User: The target is a type II toxin-antitoxin system mRNA interferase toxin of the RelE/StbE family, from Nitrososphaerota.

Target sequence: MEKYRIQVARRFEKDFRTLDWEMKRRADSIIRRLEAEPFIGKPLRGELKGKRSLRIGNYRIIYVIDEKNRIITLLTIRPRRTAYR

Starting antibody Fv, with heavy (HC) and light (LC) chains each numbered sequentially: VH: QVQLVQSGAEVKKPGSSVKVSCKASGGSNKHAEYGWVRQAPGQGLEWVGSVFPLYNAANYARKFQGRVTITADKSSNIAYMELTSLRFEDTAVYYCARDQPLLSNNKEPSVTFAFAVWGQGTTVTVSS VL: QSALTQPPSASGSPGQSVTISCTGTYNDVGDFTRISWYQQHAGKVPKLMIFEVSKRPSGVPDRFSGSKSGNTASLTVSGLQAEDEADYYCSSFDAALGEDVFGGGTKLTVL

Predicted starting complex, target first:
Amino acid sequence: MEKYRIQVARRFEKDFRTLDWEMKRRADSIIRRLEAEPFIGKPLRGELKGKRSLRIGNYRIIYVIDEKNRIITLLTIRPRRTAYR
Amino acid sequence: QVQLVQSGAEVKKPGSSVKVSCKASGGSNKHAEYGWVRQAPGQGLEWVGSVFPLYNAANYARKFQGRVTITADKSSNIAYMELTSLRFEDTAVYYCARDQPLLSNNKEPSVTFAFAVWGQGTTVTVSS
Amino acid sequence: QSALTQPPSASGSPGQSVTISCTGTYNDVGDFTRISWYQQHAGKVPKLMIFEVSKRPSGVPDRFSGSKSGNTASLTVSGLQAEDEADYYCSSFDAALGEDVFGGGTKLTVL
């Protein structure tokens, strides 16, 4: 089965650069899994409906899947928070 | 199989700059981390820094912070290391190196901080 | 201290086993599963021999093995052969510095 392709939004690039280097490597490792297993992230609801969340330690990656074109777009990586914003 | 080919040898004066290129060919994984490792004559290996081209994100050894910039061109599969304010002590062979994720069917590779593929090296000589 | 410490030299006779140590300091191996070993013959580029403590890349003979205990990783070369004469470097991520580090290297001599 062919893998999905990864696209990276500008916001994701900015967020990724703020991570320490170990977290960058952990995030990259998990993202490599998405190429083969695009649906392992948790589906989101509400205003984020249609997006998925993938947890990495104290962070989560928000992404979307285009199944027709086999593309994953990484939107943002941000701290997990119990408080809303 | 991924191959890394580096730009040719450089002879530079103190205070100048050098930019070494590393072109990757072959392979199927675009997530690779490219590292730069140098070796002064008769000395050991020393990590200079690394870049994740997909995210345009680099990290540098503290020793080189402020003098090194590591970049990558996602479209051309070329990584670059630029070192400025050159000193005699920067005379070394500069290697680019790349991880190679180990993929199994359902078993995902662990994060490896290992450089499986090495370029041929670029000799940078700093001489007046 | 963030350095990885290796003995500067090691030696053995053909057919014997030699073990090269790589000892970290506090927080230097934030994840000790990321230890790797490189072989470098004189005038050649480094070659990855062991990654993730004990895994061998394709093409590396099984007489090269890796292990760890506490803050010390070990590379063991069994059935020592003349071509094993080389410099050996361990490497890991140093969490305190946020950097990759190499050990100082061990020159292995086959007697």

Advisor: Every structure here, and every verdict on binding, is computed rather than measured.

User: The first round is HC Y55H with LC F93H. HC Tyr55 packs against target Val8, Phe12, Phe16, Asp28 and Ile31 and hydrogen-bonds to Asp28, while LC Phe93 rests on target Trp21 and Glu22. Does the pair disrupt association?

Advisor: Yes, predicted association is severely disrupted, and the pose shifts. HC His55 keeps the hydrogen bond but loses Val8 and Phe12, and LC His93 retains only Trp21. HC Pro109 picks up target Ile30. Smaller, more polar rings probably cover these hydrophobic surfaces poorly, though neither substitution can be blamed alone.

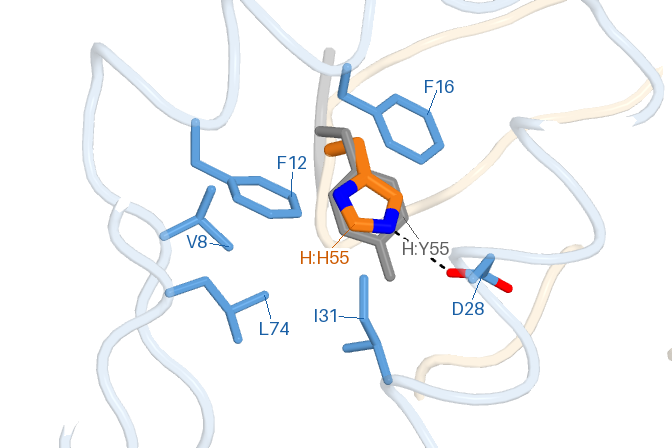
HC Y55H near target Val8, Phe12, Phe16, Asp28 and Ile31, with the old side chain gray, the new one orange and target residues blue. Here and below, any dashes link polar atoms that lie close in one sampled model; the text goes by what most predictions agree on, which may be fewer bonds.

User: In CDR-H3, HC Gln100 has no steady target contact and HC Val111 touches target Ser29. Where does Q100S/V111P land relative to the starting design?

Advisor: Above it in the predictions, so it becomes the running best. Ser100 also stays clear of the target, Pro111 packs against target Arg26, and HC His31 gains a backbone hydrogen bond to target Arg32. Proline may stiffen the loop in a useful shape, but the credit belongs to the pair.

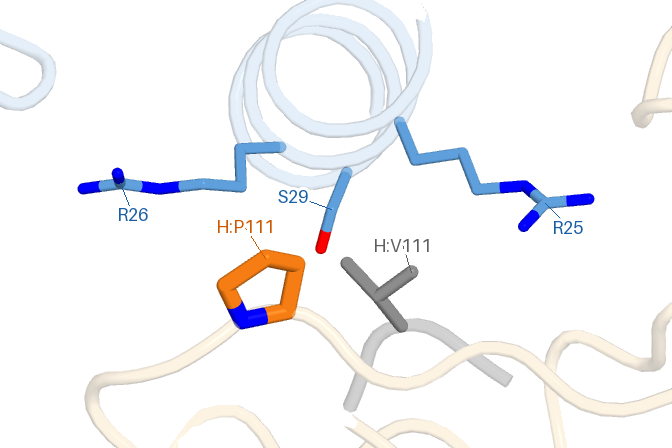
HC V111P with target Arg25, Arg26 and Ser29.

User: HC Asn29 makes no lasting contact, and HC Asn56 has a backbone hydrogen bond to target Arg17. Quick sanity check on N29S/N56G: gain, loss, or wash?

Advisor: A predicted wash, so the running best stands. Ser29 grazes target Glu35, and Gly56 loses the Arg17 bond. The new HC His31 bond also goes, as does LC Phe93's contact with target Glu22. These links appear to contribute little.

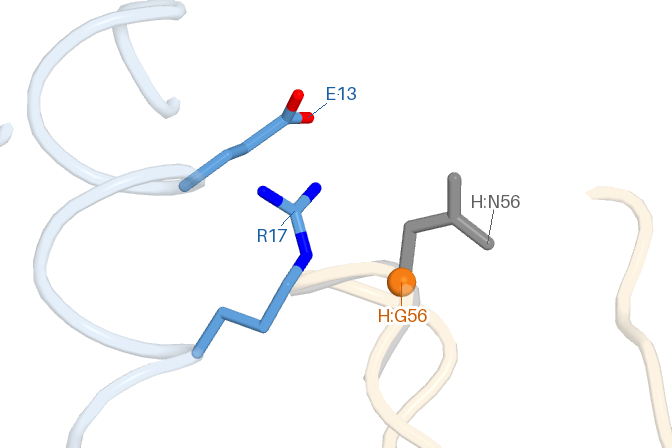
HC N56G with target Glu13 and Arg17.

User: HC Lys30, in CDR-H1, has no stable contact with the target. Is K30R bad news for binding?

Advisor: Neither good nor bad, by prediction, and it is not kept. Arg30 finds no partner either, and the HC His31 backbone bond drops out again. Trading one positive side chain for another away from the target plausibly changes little.

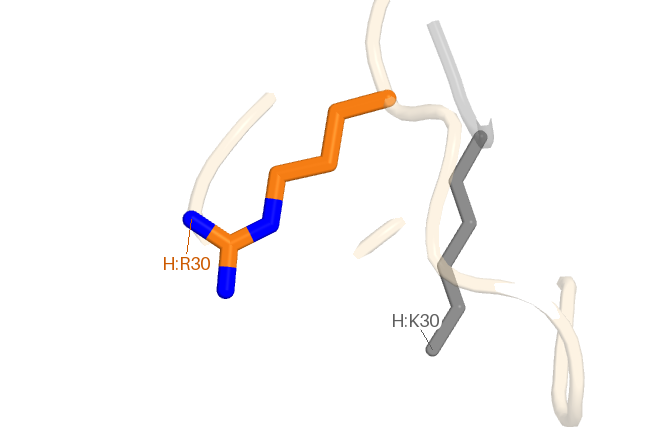
HC K30R, with no target residue near enough to draw.

User: HC Ala57, in CDR-H2, sits against target Phe16 and Lys24. Does A57G do anything to binding at all?

Advisor: Yes, it sharply weakens predicted binding. Gly57 only skims target Phe16, Arg17, Trp21 and Lys24. The alanine methyl group probably fills a small gap, and glycine may also loosen a loop that supplies much of the interface.

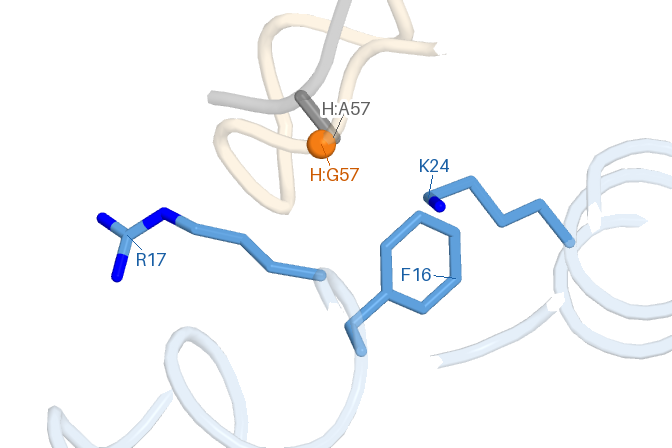
HC A57G with target Phe16, Arg17 and Lys24.

User: LC Asp100, in CDR-L3, forms a salt bridge with target Arg25. Does D100W reduce affinity?

Advisor: Yes, predicted affinity decreases. Trp100 lies against Arg25 but cannot pair with its charge. HC Pro111 gains target Ser29, while HC Ala57 loses target Lys24, LC Phe93 loses target Glu22, and the HC His31 backbone bond disappears. An aromatic ring seems a poor replacement for the carboxylate here.

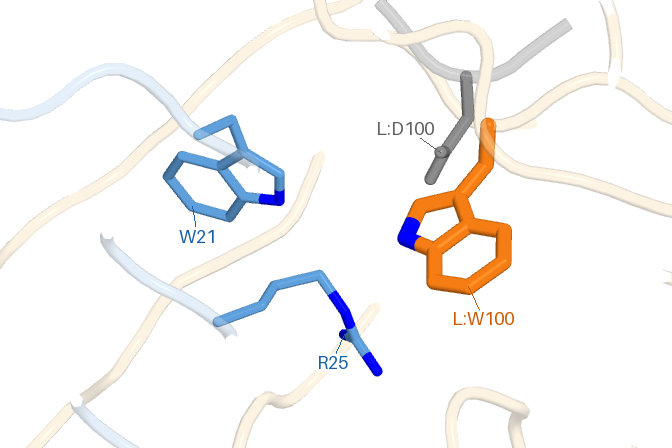
LC D100W with target Trp21 and Arg25.

User: HC Phe52 is surrounded by target Phe16, Trp21, Lys24, Arg25 and Asp28, and HC Leu54 touches target Val8. Does F52L/L54S disrupt association?

Advisor: Yes, predicted association suffers badly. The variant cannot be placed on the target with confidence, so there are no new contacts to interpret. Removing an aromatic ring and a nonpolar neighbour together likely strips away too much hydrophobic packing, though their shares are unknown.

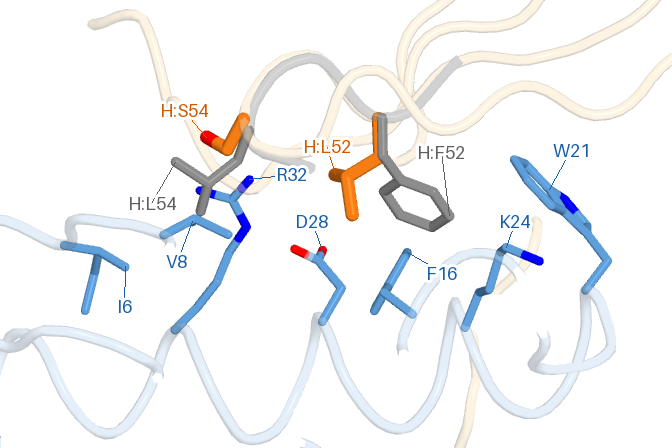
HC F52L/L54S in an overlay of the designs, with target Ile6, Val8, Phe16, Trp21, Lys24 and Asp28.

User: The running best has HC Leu54 on target Val8, and HC Tyr55 in its hydrophobic patch, bonded to target Asp28. Where does L54V/Y55F land relative to it?

Advisor: Far below it, as modelled. Val54 still reaches Val8, and Phe55 still packs against target Val8, Phe12, Phe16 and Ile31, but the link to Asp28 is gone. That points to the tyrosine hydroxyl as important, although the shorter Val54 could contribute too.

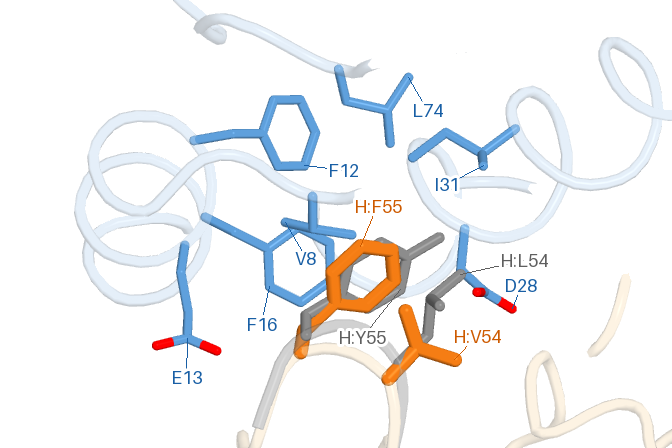
HC L54V/Y55F with target Val8, Phe12, Phe16, Asp28 and Ile31.

User: HC Phe52 nestles by target Phe16 and Trp21, and LC Arg34 forms a salt bridge with target Glu22. HC F52D with LC R34H: gain, loss, or wash?

Advisor: A large predicted loss, with no trustworthy pose. Aspartate would put a negative charge among aromatic rings and near target Asp28. Histidine is shorter than arginine and mostly neutral, so it would probably give up the salt bridge. Either or both could be responsible.

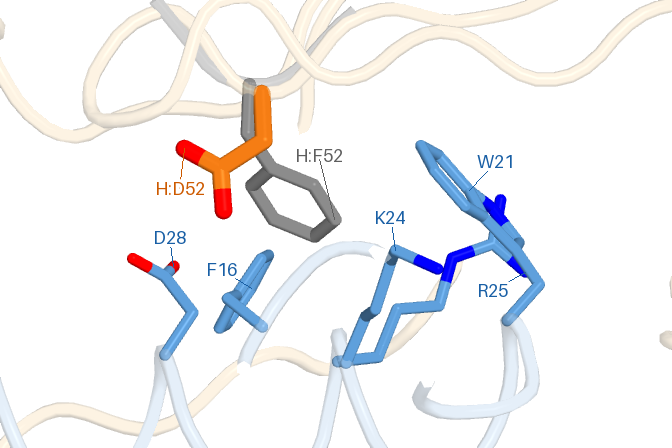
HC F52D in an overlay of the designs, with target Phe16, Trp21, Lys24, Arg25 and Asp28.

User: HC Tyr55 spans the patch around target Phe12 and Asp28, and HC Asn56 has its backbone bond to target Arg17. Is Y55E/N56W bad news for binding?

Advisor: Yes, very bad news in the predictions. The antibody adopts a different pose, with Glu55 against target Leu75 and Trp56 against target Leu48, Lys51 and Thr76. These contacts more likely reflect displacement from the original site than a useful alternative.

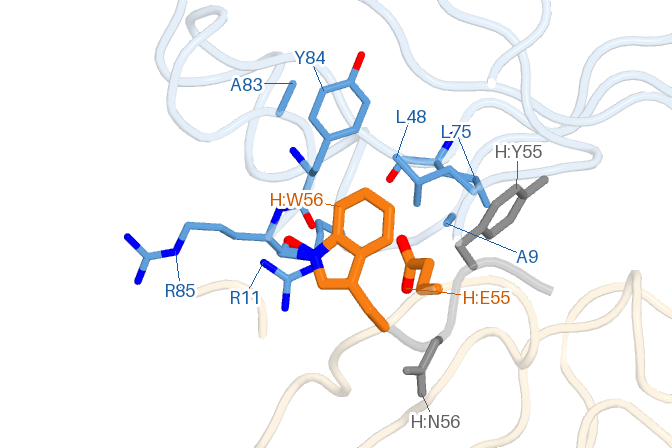
HC Y55E/N56W in an overlay of the designs, with target residues including Ala9, Arg11, Leu48 and Leu75.

User: HC Ala58 only brushes target Trp21. Does A58S do anything to binding?

Advisor: Not really, it is computed to be neutral and is not carried forward. Ser58 brushes Trp21 just as lightly. This position appears to lie at the rim, with room for a hydroxyl but nothing to gain from it.

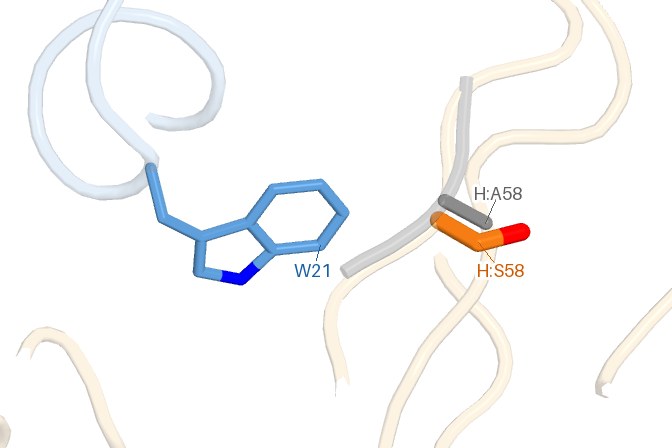
HC A58S with target Trp21.

User: HC Ser28 has no persistent target contact, while HC Tyr55 combines ring packing with its bond to target Asp28. Does S28T/Y55D reduce affinity?

Advisor: Yes, predicted affinity falls steeply, and the pose moves. Thr28 hydrogen-bonds to the backbone of target Tyr4. Asp55 keeps only Phe16 of its former partners and forms a salt bridge with target Lys24. HC Glu33 and Ser50 come off target Trp21, and the HC His31 backbone bond is lost. The new polar links apparently cannot make up for the lost packing.

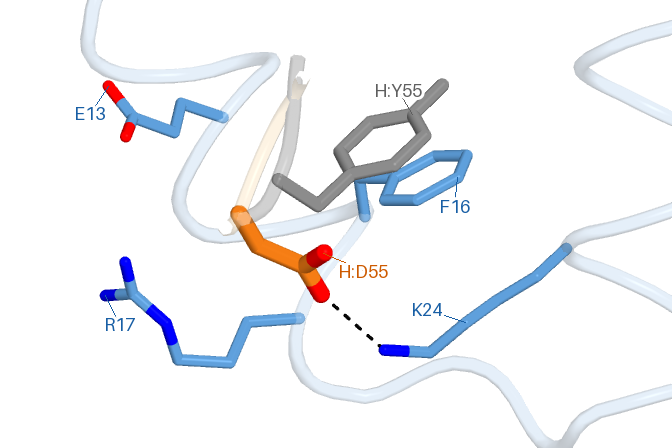
HC Y55D in an overlay of the designs, with target Glu13, Phe16, Arg17 and Lys24.

User: Take HC Y55E by itself, replacing the ring that meets target Val8, Phe12, Phe16, Asp28 and Ile31. Does it disrupt association?

Advisor: Yes, predicted association is heavily disrupted, and no reliable pose emerges. This isolates position 55: glutamate there does great damage without Trp56. Its charge probably suits neither the hydrophobic patch nor the like-charged Asp28.

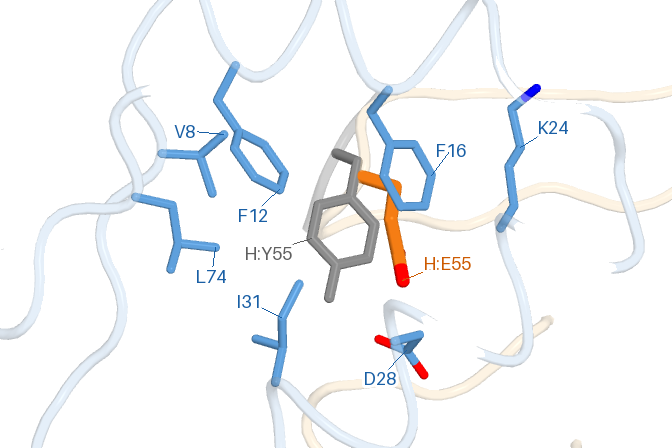
HC Y55E in an overlay of the designs, with target Val8, Phe12, Phe16, Asp28 and Ile31.

User: HC Asn29 holds no steady contact with the target. Where does N29Y land relative to the running best?

Advisor: On par, by prediction, so nothing changes. Tyr29 does not settle against the target either. Serine was also tolerated in the N29S/N56G round, which suggests that side-chain size matters little here.

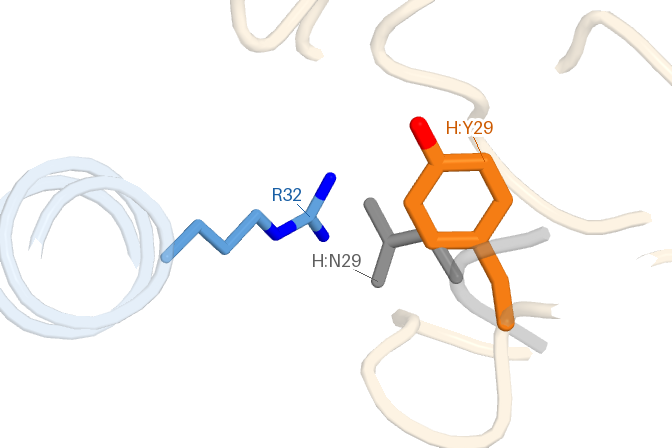
HC N29Y with target Arg32.

User: HC Ala57 rests on target Phe16 and Lys24, and HC Pro111 on target Arg26. A57G/P111D: gain, loss, or wash?

Advisor: A predicted loss. Gly57 barely reaches target Phe16, Trp21 and Lys24, Asp111 has no stable partner, and HC His31 gains a hydrogen bond to target Asp28. The missing methyl group is again a likely cause. The drop is milder than with A57G alone, which the contacts do not clearly explain.

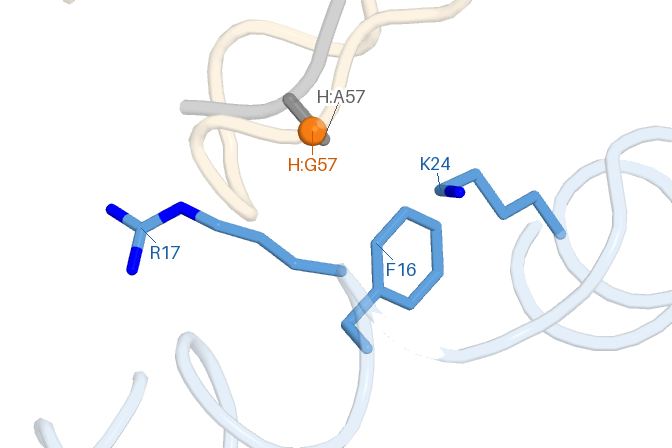
HC A57G with target Phe16, Arg17 and Lys24.

User: LC Gly98, in CDR-L3, makes no regular contact with the target. Is G98Q bad news for binding?

Advisor: No, the predictions make it good news, and it becomes the running best. Gln98 packs against target Asp20 and hydrogen-bonds to the backbone of target Trp21 and Glu22, although the HC His31 backbone bond is lost. These residues begin a helix, where backbone NH groups often lack partners, so the glutamine amide may act as a cap.

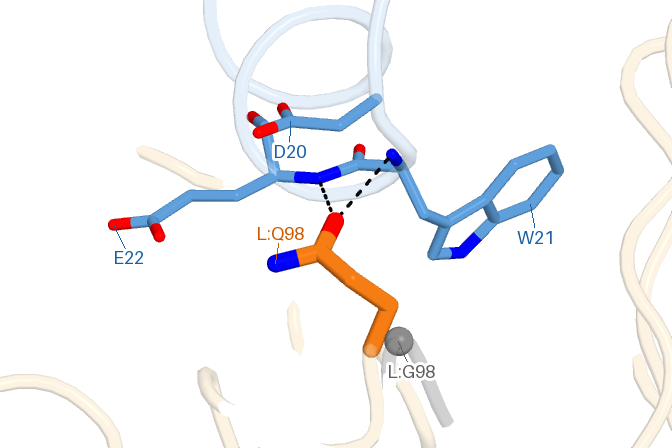
LC G98Q with target Asp20, Trp21 and Glu22.

User: Which design is best overall, and what does this target want from a binder?

Advisor: The best carries HC Q100S/V111P and LC G98Q. It is predicted to bind far better than the start, with a confidently modelled interface.

Final sequence: VH: QVQLVQSGAEVKKPGSSVKVSCKASGGSNKHAEYGWVRQAPGQGLEWVGSVFPLYNAANYARKFQGRVTITADKSSNIAYMELTSLRFEDTAVYYCARDSPLLSNNKEPSPTFAFAVWGQGTTVTVSS VL: QSALTQPPSASGSPGQSVTISCTGTYNDVGDFTRISWYQQHAGKVPKLMIFEVSKRPSGVPDRFSGSKSGNTASLTVSGLQAEDEADYYCSSFDAALQEDVFGGGTKLTVL

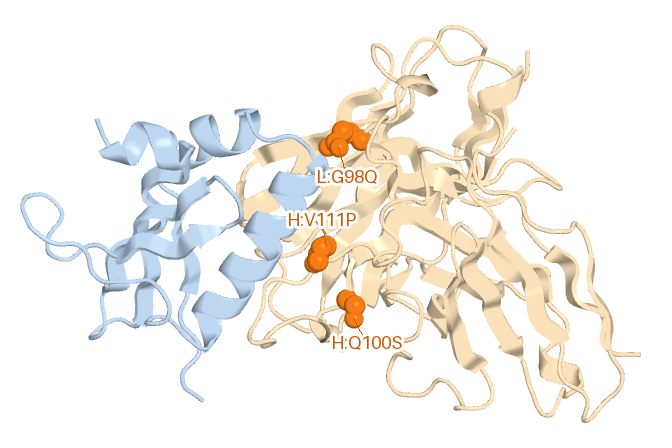
The whole final complex, with the target pale blue, the binder pale orange and side chains that differ from the start as orange spheres.

The predictions favor a hydrophobic core supplied by CDR-H2. HC Tyr55 offers both a ring for target Val8, Phe12, Phe16 and Ile31 and a hydroxyl for target Asp28. HC Ala57 fits its methyl group against target Phe16 and Lys24. Aromatic HC Phe52 and LC Phe93 on target Trp21, and nonpolar HC Leu54 on target Ile6 and Val8, also look worth keeping, though each was changed only alongside another residue.

Around that core, they favor complementary charges, most directly LC Asp100 for target Arg25. The model also pairs HC Glu33 with target Arg25, HC Asp99 with target Arg32, and LC Arg34 with target Glu22. The gains come from the HC Ser100/Pro111 pair and from a glutamine at LC 98 that reaches exposed target backbone.

HC 29, 30 and 58 tolerate the substitutions tried, without benefit. The predictions argue against acidic residues in the hydrophobic core, shrinking its side chains, glycine at HC 57, and trading the LC Asp100 salt bridge for aromatic bulk.